Shaping a minibinder for a putative adenylate kinase

Our target is a putative adenylate kinase from a Euryarchaeota archaeon.

Target sequence: MTRRSGAKTRKKVASRERACCQRGPGDGVASVNPANEDHGPYQRSSAATHLSRSRLCDGVHVALTGTPGTGKSSVGVALERRGYVVIDLDELARREGLIVGRDEARQTDEIDVDALRRAVRVPAKIAFLKGHYSHLMDVNLAIVLRCRPSVLRSRLEERGWPEAKVRENVEAEAIDVILQEATSRLPFVFEIDTSNTTAAQTAERVLAILQGKREGHEPGSVDWSDEVLSWY

Starting binder, a 78-residue minibinder: ELEELVNLFRQVDFDGLTADERREVRRAFFKALAEVKKEADDDDDDDDDEEEYERLKAAVREVSKILYENFGYELDVI

Predicted starting complex, target first:
């Protein structure tokens, strides 16, 4: 592979990135059940200003990720209405000048993922990082929103996206691209099928997963094989 | 046979293919898997239909994994 490995170019796989916290929130929070905070001052101490770059994460940081169109934004709004901090990574990348190029053929922006990871500041003990690359940040776990490819196609077409871009994202969802990327990086990854749920219902499921109600949400619990086989 | 189809797919040299050729190879293998499903659905005497369907799903997942590993597929920032 002769691809440039610089952080300034778009990467197909985030292989050079490492998770700051490879353990899930269960390591520090399995026995803790305060209202909205499920970790104590496990991290102590004098390094409060280095939250997102520390090997020892100072909080429960949750990637709310998934293919574009799976409902990340509406779920993020629902979580905010319940008092949770949600950081919009696309907005942060634009605000901090971290969009380093554009793939004109695909009509997509390229982000410096390493710089973004360093720029994330989490002002709360529990926070959601929202974006289809949020699992590449320093997070404790990822929740991957999934959407049946036929439903996803309709959602992306309603956004007015070009057919080629719609097709590419529908195919990515169908072959589990974000799920595979998240599981290759993080030890705690869960899935939620949003095809037939409201944003409020999905947000409730997100919070239940954080509280340990994880049955039926393990990696592989969402399977689009029947749709892929029907395409031909 | 499903295992033979998946093994053939593993042997494809993706580095030597253009993007369009990679798409055609992907299409051909998923189509072959779909044809296996259609043949299994037509066989009323096979009381292993549920087990065969699970094998088909496993084959689709394996092909999907190979596609991810070889195309280096990256979702765009949008």
């Amino acid at each position: 592979m002769t691809r440039r490995s610089g952080a300034k170019t778009r990467k197909k796989v985030a292989s050079r990135e490492r998770a700051c916290c490879q353990r899930g929130p269960g390591d520090g929070v399995a026995s803790v059940n305060p209202a909205n905070e499920d970790h104590g001052p496990y991290q102590r101490s004098s390094a409060a200003t280095h939250l997102s770059r520390s090997r020892l994460c100072d909080g429960v940081h949750v990637a709310l990720t998934g293919t574009p169109g799976t409902g990340k934004s509406s779920v993020g709004v629902a979580l905010e209405r319940r008092g949770y901090v949600v950081i919009d990574l696309d907005e942060l990348a634009r605000r901090e000048g971290l969009i380093v190029g554009r793939d004109e053929a695909r009509q997509t922006d390229e982000i410096d993922v390493d710089a973004l990871r360093r720029a994330v500041r989490v002002p709360a003990k529990i926070a959601f990082l929202k974006g289809h690359y949020s699992h590449l940040m320093d997070v404790n776990l990822a929740i991957v929103l999934r959407c049946r490819p036929s439903v996803l196609r309709s959602r992306l077409e309603e956004r007015g996206w070009p057919e080629a871009k719609v097709r590419e994202n529908v195919e990515a969802e169908a072959i589990d691209v974000i799920l595979q990327e998240a599981t290759s990086r993080l030890p705690f990854v869960f899935e939620i099928d949003t095809s037939n749920t409201t944003a409020a219902q999905t947000a409730e499921r997100v919070l239940a997963i954080l509280q340990g109600k994880r049955e039926g949400h393990e990696p592989g619990s969402v399977d689009w094989s029947d749709e892929v086989l029907s395409w031909y | 046979e499903l295992e033979e189809l998946v093994n053939l797919f593993r042997q494809v040299d993706f580095d030597g293919l253009t993007a369009d050729e990679r798409r055609e190879v992907r299409r051909a293998f998923f189509k072959a898997l779909a044809e296996v499903k259609k043949e299994a659905d037509d066989d009323d005497d096979d009381d292993d239909d549920e087990e065969e369907y699970e094998r088909l799903k496993a084959a689709v997942r394996e092909v999907s994994k190979i596609l991810y590993e070889n195309f280096g597929y990256e979702l765009d920032v949008i």

The site is largely helical. The binder's second and third helices lie against hydrophobic target residues, including Ile175, Val228, Leu229 and Tyr232, bordered by acidic Glu171 and Asp223. Its tail reaches toward the target's Thr108 and His132.

Every structure and outcome here is a model's prediction, untested by experiment. Each mutant is compared with the working design, the best so far.

Q: Binder Phe30 rests on the target's Val228 and Tyr232. Would F30Y tighten or loosen the grip?

A: Tighten it, the model predicts. The pose shifts, and Tyr30 keeps those partners while adding the target's Ile175. Tyrosine probably preserves the aromatic packing with a little more reach. We carry F30Y forward.

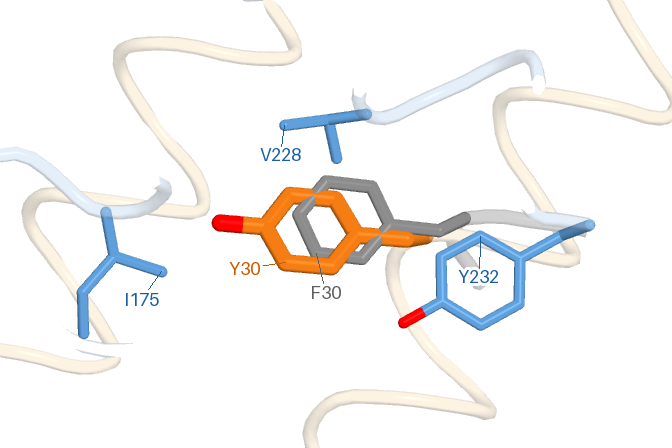
F30Y beside target Ile175, Val228 and Tyr232, with the old side chain gray, the new one orange and the target's residues blue. These views use one predicted model apiece and draw its polar contacts as dashes; only those that persist from model to model count as bonds in the text.

Q: Binder Arg27 lies against target Tyr232, Arg61 forms a salt bridge with target Asp223, and Glu74 grazes target Arg106. How does R27S/R61K/E74S compare in affinity?

A: It is predicted to outperform the working design. The new side chains make only modest contacts, but the binder shifts and its tail gains backbone hydrogen bonds, Leu75 to target His132 and Asp76 to target Ile111. That anchoring may explain the gain, though no single mutation can be credited. All three stay.

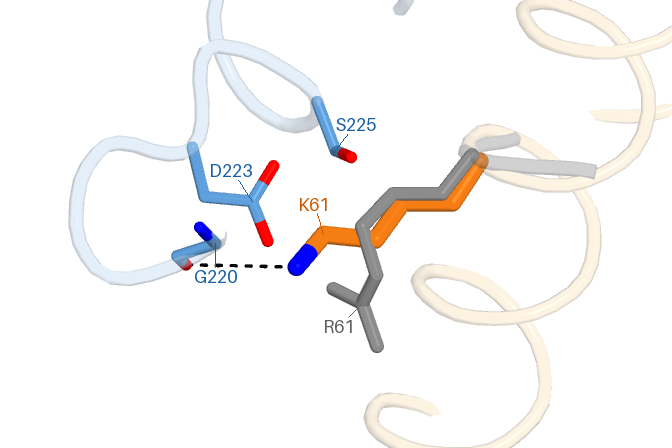
R61K with target Gly220, Asp223 and Ser225.

Q: Binder Asn70 has no steady partner, while Ile78 nestles among the target's Ile99, Ile111 and Tyr133. True or false: N70D/I78R strengthens binding.

A: False; predicted binding gets weaker. Asp70 finds no partner either, Arg78 only brushes target Asp109, and the tail's new hydrogen bonds disappear. A long, charged side chain probably suits that largely hydrophobic pocket poorly.

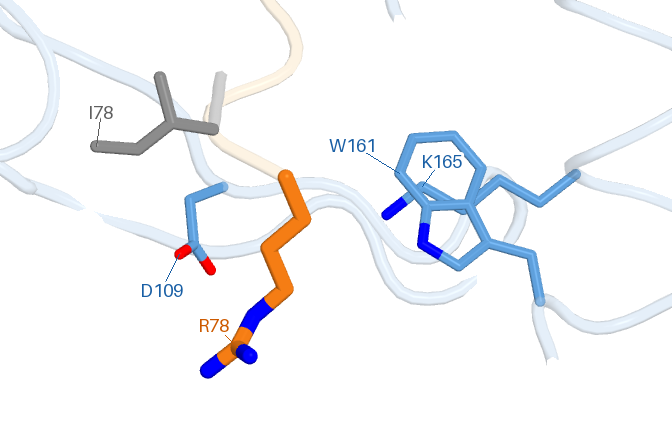
I78R with target Asp109, Trp161 and Lys165, the old binder overlaid on the new pose.

Q: Binder Arg23 sits near another positive charge, the target's Arg167. Should we worry that R23F might wreck binding?

A: No, it seems to leave computed binding alone. Phe23 removes the like-charge pairing but scarcely meets Arg167, perhaps too little contact to matter. We keep the working design.

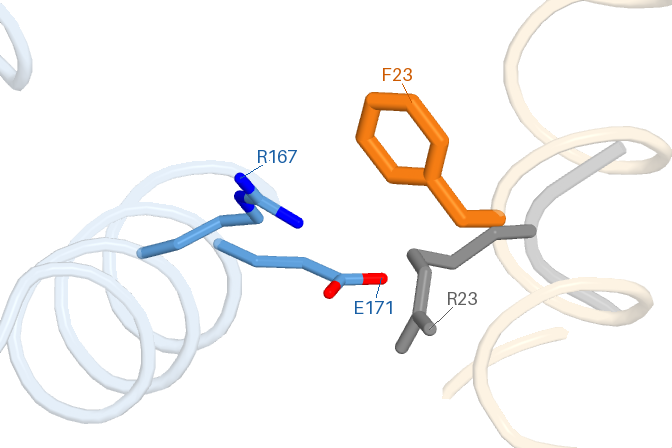
R23F with target Arg167 and Glu171.

Q: Binder Ala19 makes no lasting contact with the target. Does A19N make it bind better?

A: No, predicted binding stays about the same. Asn19 makes no lasting contact either, so the interface presumably has little to gain or lose. We set it aside.

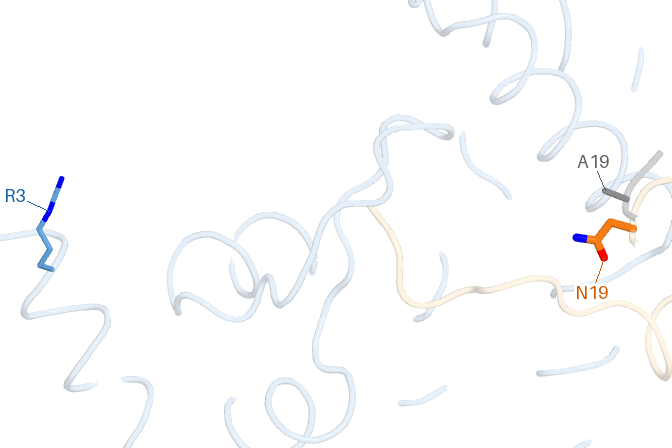
A19N with target Arg3.

Q: Binder Phe71, in the loop after the third helix, just brushes target Arg10. Would F71L tighten or loosen the grip?

A: Neither, the model suggests. Leu71 has no steady target contact, and the ring it replaces was probably contributing little. The working design stands.

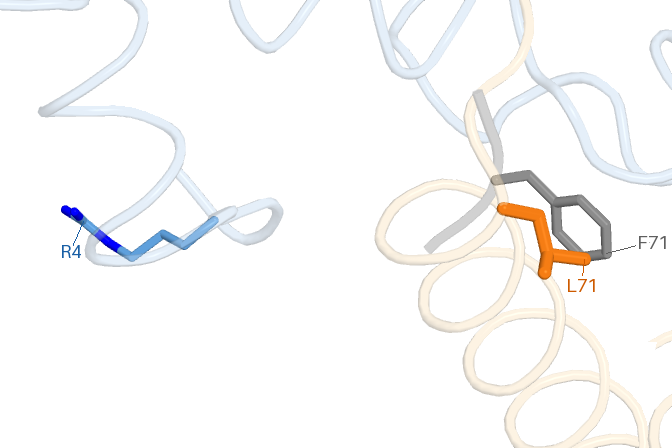
F71L with target Arg4.

Q: Binder Leu67, on the third helix, presses against target Ile175. How does L67M compare?

A: It closely matches the working design in predicted affinity. Met67 meets Ile175 only lightly, while binder Arg23 gains a salt bridge to target Glu171 and Ser27 a hydrogen bond to target Tyr232. These changes may cancel, and we keep leucine.

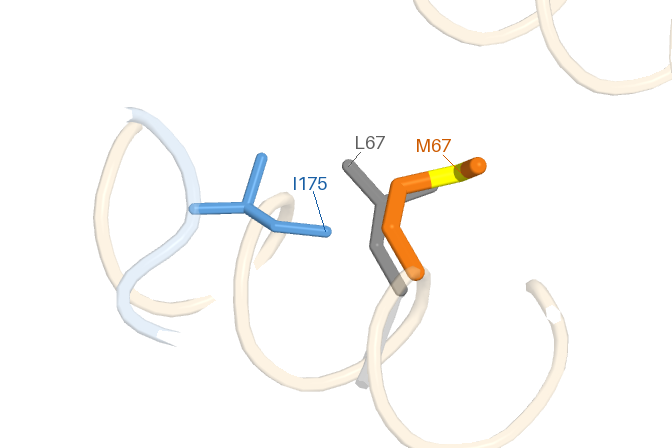
L67M with target Ile175.

Q: Binder Lys38 grazes target Tyr232. Binder Tyr73 lies on target Ala172 and Val177, with a backbone hydrogen bond to target Arg10. True or false: K38G/Y73M strengthens binding.

A: False; predicted binding gets far weaker. The model cannot place this mutant with confidence, so we have no new contacts to read. Glycine may destabilize the second helix, and methionine may fail to replace the ring's packing, but we cannot separate the two.

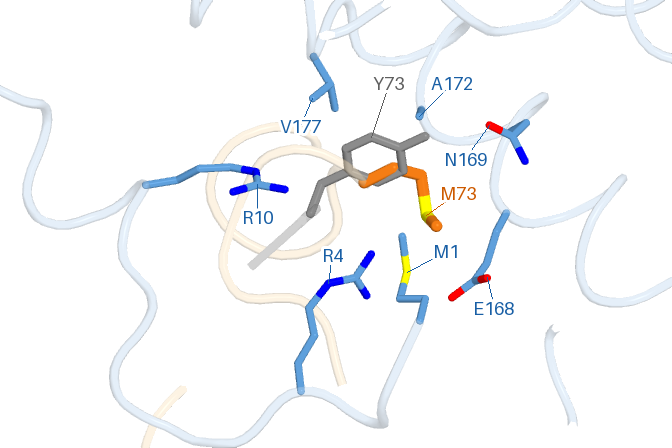
Y73M laid onto the earlier design's pose, with target residues including Arg10, Ala172 and Val177.

Q: Binder Asn70 remains unpartnered, and Ser74 lightly touches target Arg4 and Arg10. Should we worry about N70L/S74F?

A: Yes, binding is predicted to worsen. Leu70 stays unpartnered and Phe74 makes a backbone hydrogen bond with target Arg106. The pose shifts, however, and binder Tyr73 leaves target Ala172 and Val177, a plausible source of the loss.

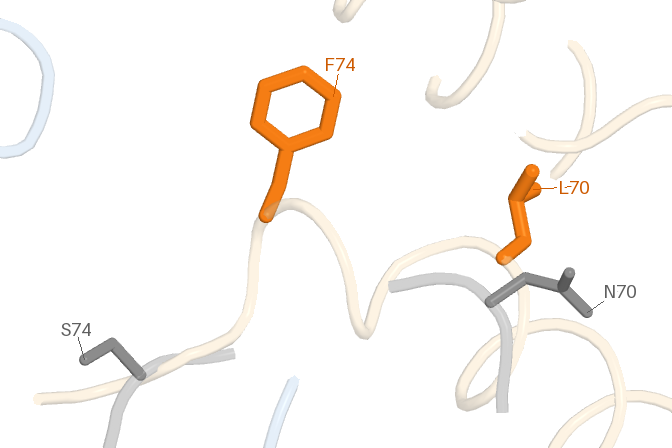
N70L/S74F, the old binder overlaid on the new pose, with no target residue close enough to draw.

Q: Binder Ala19 has no steady contact, and Lys37 leans on target Leu229. Does A19G/K37M improve binding?

A: No, it is expected to bind worse. Gly19 has no partner and Met37 still leans on Leu229, but binder Tyr53 loses its hydrogen bond and packing with target Asp226. That loss, or glycine's poor fit in a helix, could be responsible.

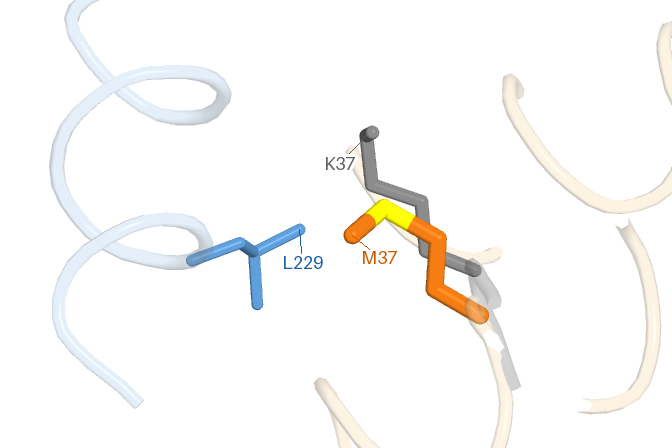
K37M with target Leu229.

Q: Binder Arg23 still neighbors target Arg167, and Arg26 forms a salt bridge with target Glu171. Would R23F/R26L tighten or loosen the grip?

A: Tighten it, by prediction. In a shifted pose, Phe23 lies against Arg167 and Glu171, and Leu26 grazes target Ile175. New salt bridges join binder Asp20 to target Arg167 and binder Arg22 to target Glu168. Since R23F alone changed little, R26L appears to matter, by itself or in partnership, perhaps by letting the helix resettle. Both join the working design.

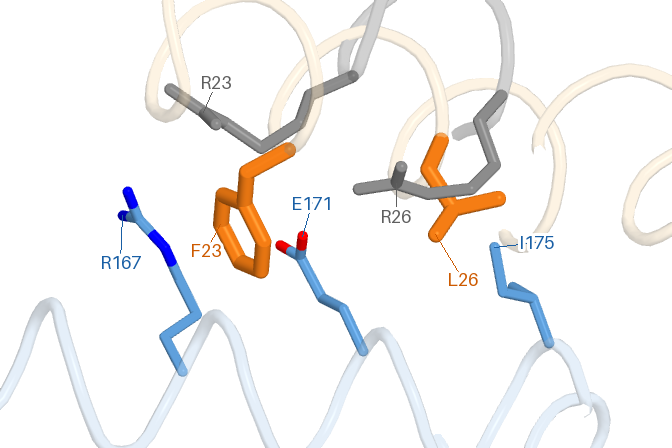
R23F/R26L with target Arg167, Glu171 and Ile175.

Q: Binder Tyr30 now sits against target Val228, Trp231 and Tyr232. How does Y30L compare?

A: It falls short in predicted affinity. Leu30 keeps the same neighbors, though binder Lys38 loses a hydrogen bond to the backbone of target Tyr232. Leucine probably covers this aromatic patch less fully than a broad ring does.

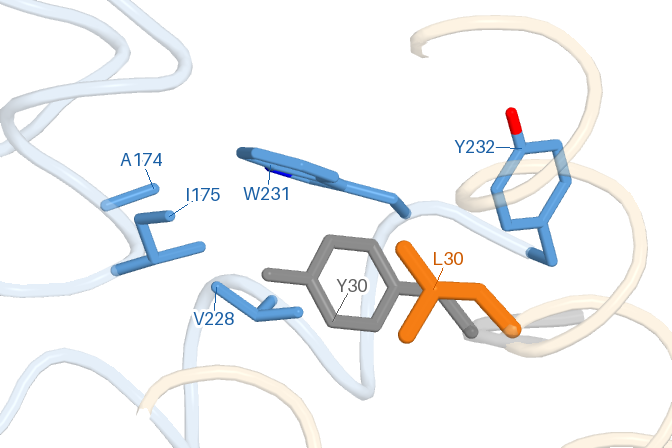
Y30L with target Ala174, Ile175, Val228, Trp231 and Tyr232.

Q: In the current pose, binder Val77 packs against target Asp90, Asp109, Ile111 and Tyr133, while Ile78 only skims target Asp90 and Arg94. True or false: V77L/I78Q strengthens binding.

A: False; predicted binding is essentially unchanged. Leu77 touches the pocket more loosely, and Gln78 finds target Trp161. With Ile78 hardly engaged here, replacing it may cost little. We adopt neither.

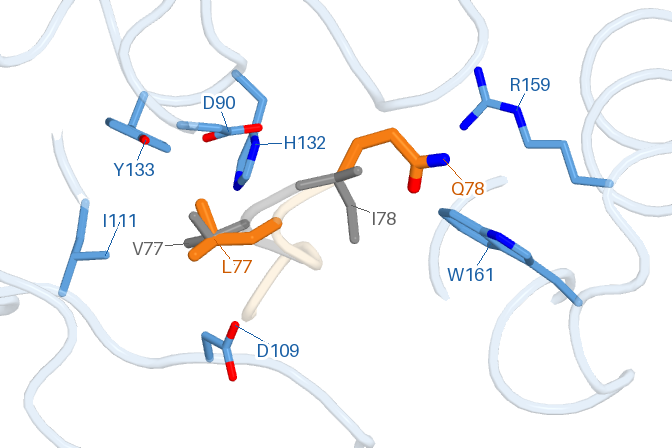
V77L/I78Q with target residues including Asp90, Ile111, Tyr133 and Trp161.

Q: Binder Glu35 has no steady partner. Asp76 rests on target Thr108 and makes a backbone hydrogen bond with target His132. Should we worry about E35L/D76Y?

A: No, it should enhance binding, according to the model. Leu35 stays clear of the target, while Tyr76 pairs its backbone with target Ile111 and packs against target Val113 and Leu136. An aromatic ring suits those hydrophobic neighbors, making D76Y the likelier contributor, though it is not tested alone. We carry both forward.

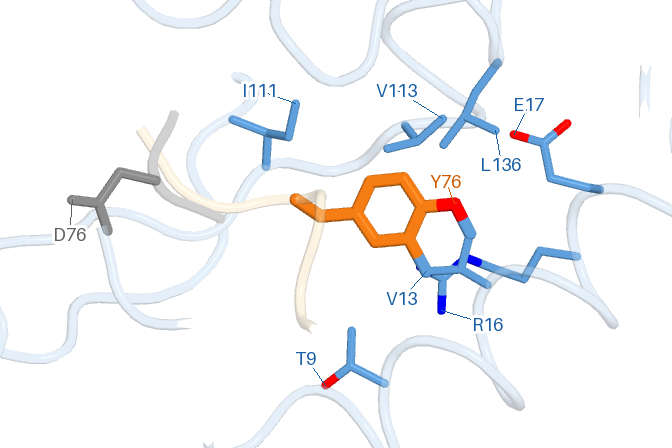
D76Y with target residues including Ile111, Val113 and Leu136, the old binder overlaid on the new pose.

Q: Binder Lys31 lies on target Tyr232, and Lys65 grazes target Gln180. Ile78 is back among target Ile99, Ile111 and Tyr133, its backbone bonded to target Asp109. Does K31E/K65Q/I78Q improve binding?

A: No, it is predicted to bind far worse. Glu31 and Gln65 keep the old contacts, but Gln78 retains only the backbone bond. The pose shifts, and binder Arg22 and Leu26 come off target Glu171. Lost pocket packing may contribute, as may removing positive charge near an acidic surface.

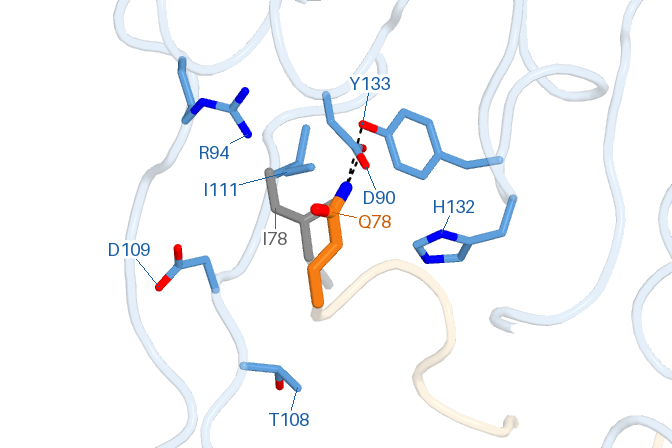
I78Q with target residues including Asp90, Asp109, Ile111 and Tyr133.

Q: Starting again with binder Ile78 in that pocket, would I78Q alone tighten or loosen the grip?

A: Loosen it, the model predicts. The pose shifts and Gln78 leaves the pocket, making a backbone hydrogen bond with target Arg18. Isoleucine therefore seems to matter when it is seated there. The drop is smaller than for the triple mutant, suggesting that one or both lysine mutations add to that loss.

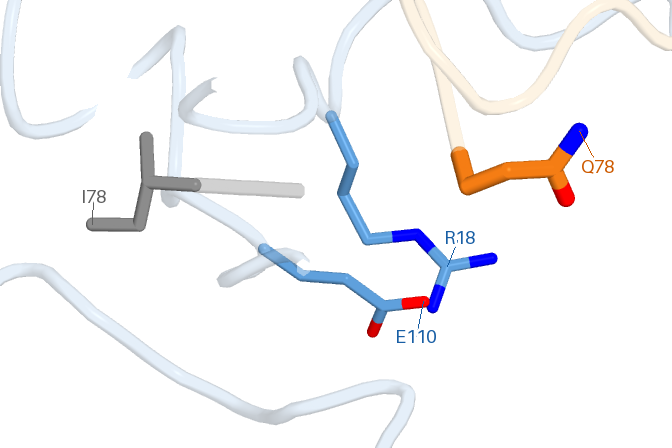
I78Q with target Arg18 and Glu110, the old binder overlaid on the new pose.

Q: Binder Tyr30 still covers target Val228, Trp231 and Tyr232, and Val77 now lies along target Thr108, Asp109 and Glu110. How does Y30L/V77L compare?

A: It falls short of the working design in predicted affinity. Both leucines keep the old partners and Leu77 adds target Asp103, so their contacts do not explain the drop. Y30L alone weakened an earlier design, which makes it the likelier cause.

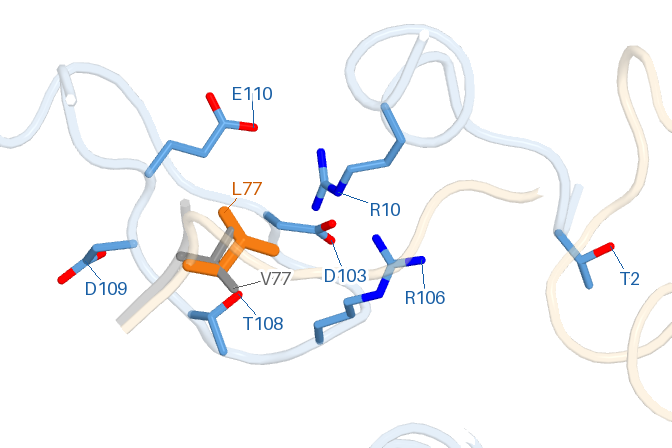
V77L with target residues including Asp103, Thr108, Asp109 and Glu110.

The best design overall carries R23F/R26L/R27S/F30Y/E35L/R61K/E74S/D76Y. It is predicted to bind far better than the starting binder, with a confidently modelled interface.

Final sequence: ELEELVNLFRQVDFDGLTADERFEVLSAFYKALALVKKEADDDDDDDDDEEEYERLKAAVKEVSKILYENFGYSLYVI

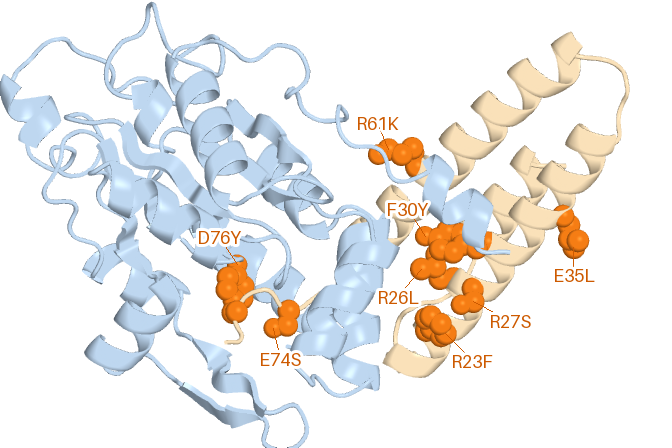
The whole final complex, target pale blue and binder pale orange, with side chains that differ from the start as orange spheres.

So what does this target want? On the binder's second helix, the predictions favor tyrosine at 30, over phenylalanine or leucine, against target Val228, Trp231 and Tyr232. They favor Phe23 and Leu26 together beside target Arg167 and Glu171, with binder Asp20 and Arg22 supplying complementary charges. On the third helix, binder Tyr53, Val60, Leu67 and Tyr68 provide packing, though of these only position 67 is varied, and it tolerates methionine.

In the binder's tail, they favor keeping Tyr73 on target Ala172 and Val177, an aromatic ring at 76 against target Val113 and Leu136, and isoleucine at 78 among target Ile99, Ile111 and Tyr133, secured by backbone hydrogen bonds to target Asp109, Ile111 and His132.

They argue against a polar or charged replacement for a well-seated Ile78. More tentatively, since these come only in combinations, they discourage glycine in the second helix and giving up binder Lys31 and Lys65 together. The single mutations at binder positions 19 and 71, which hardly meet the target, offer no predicted gain.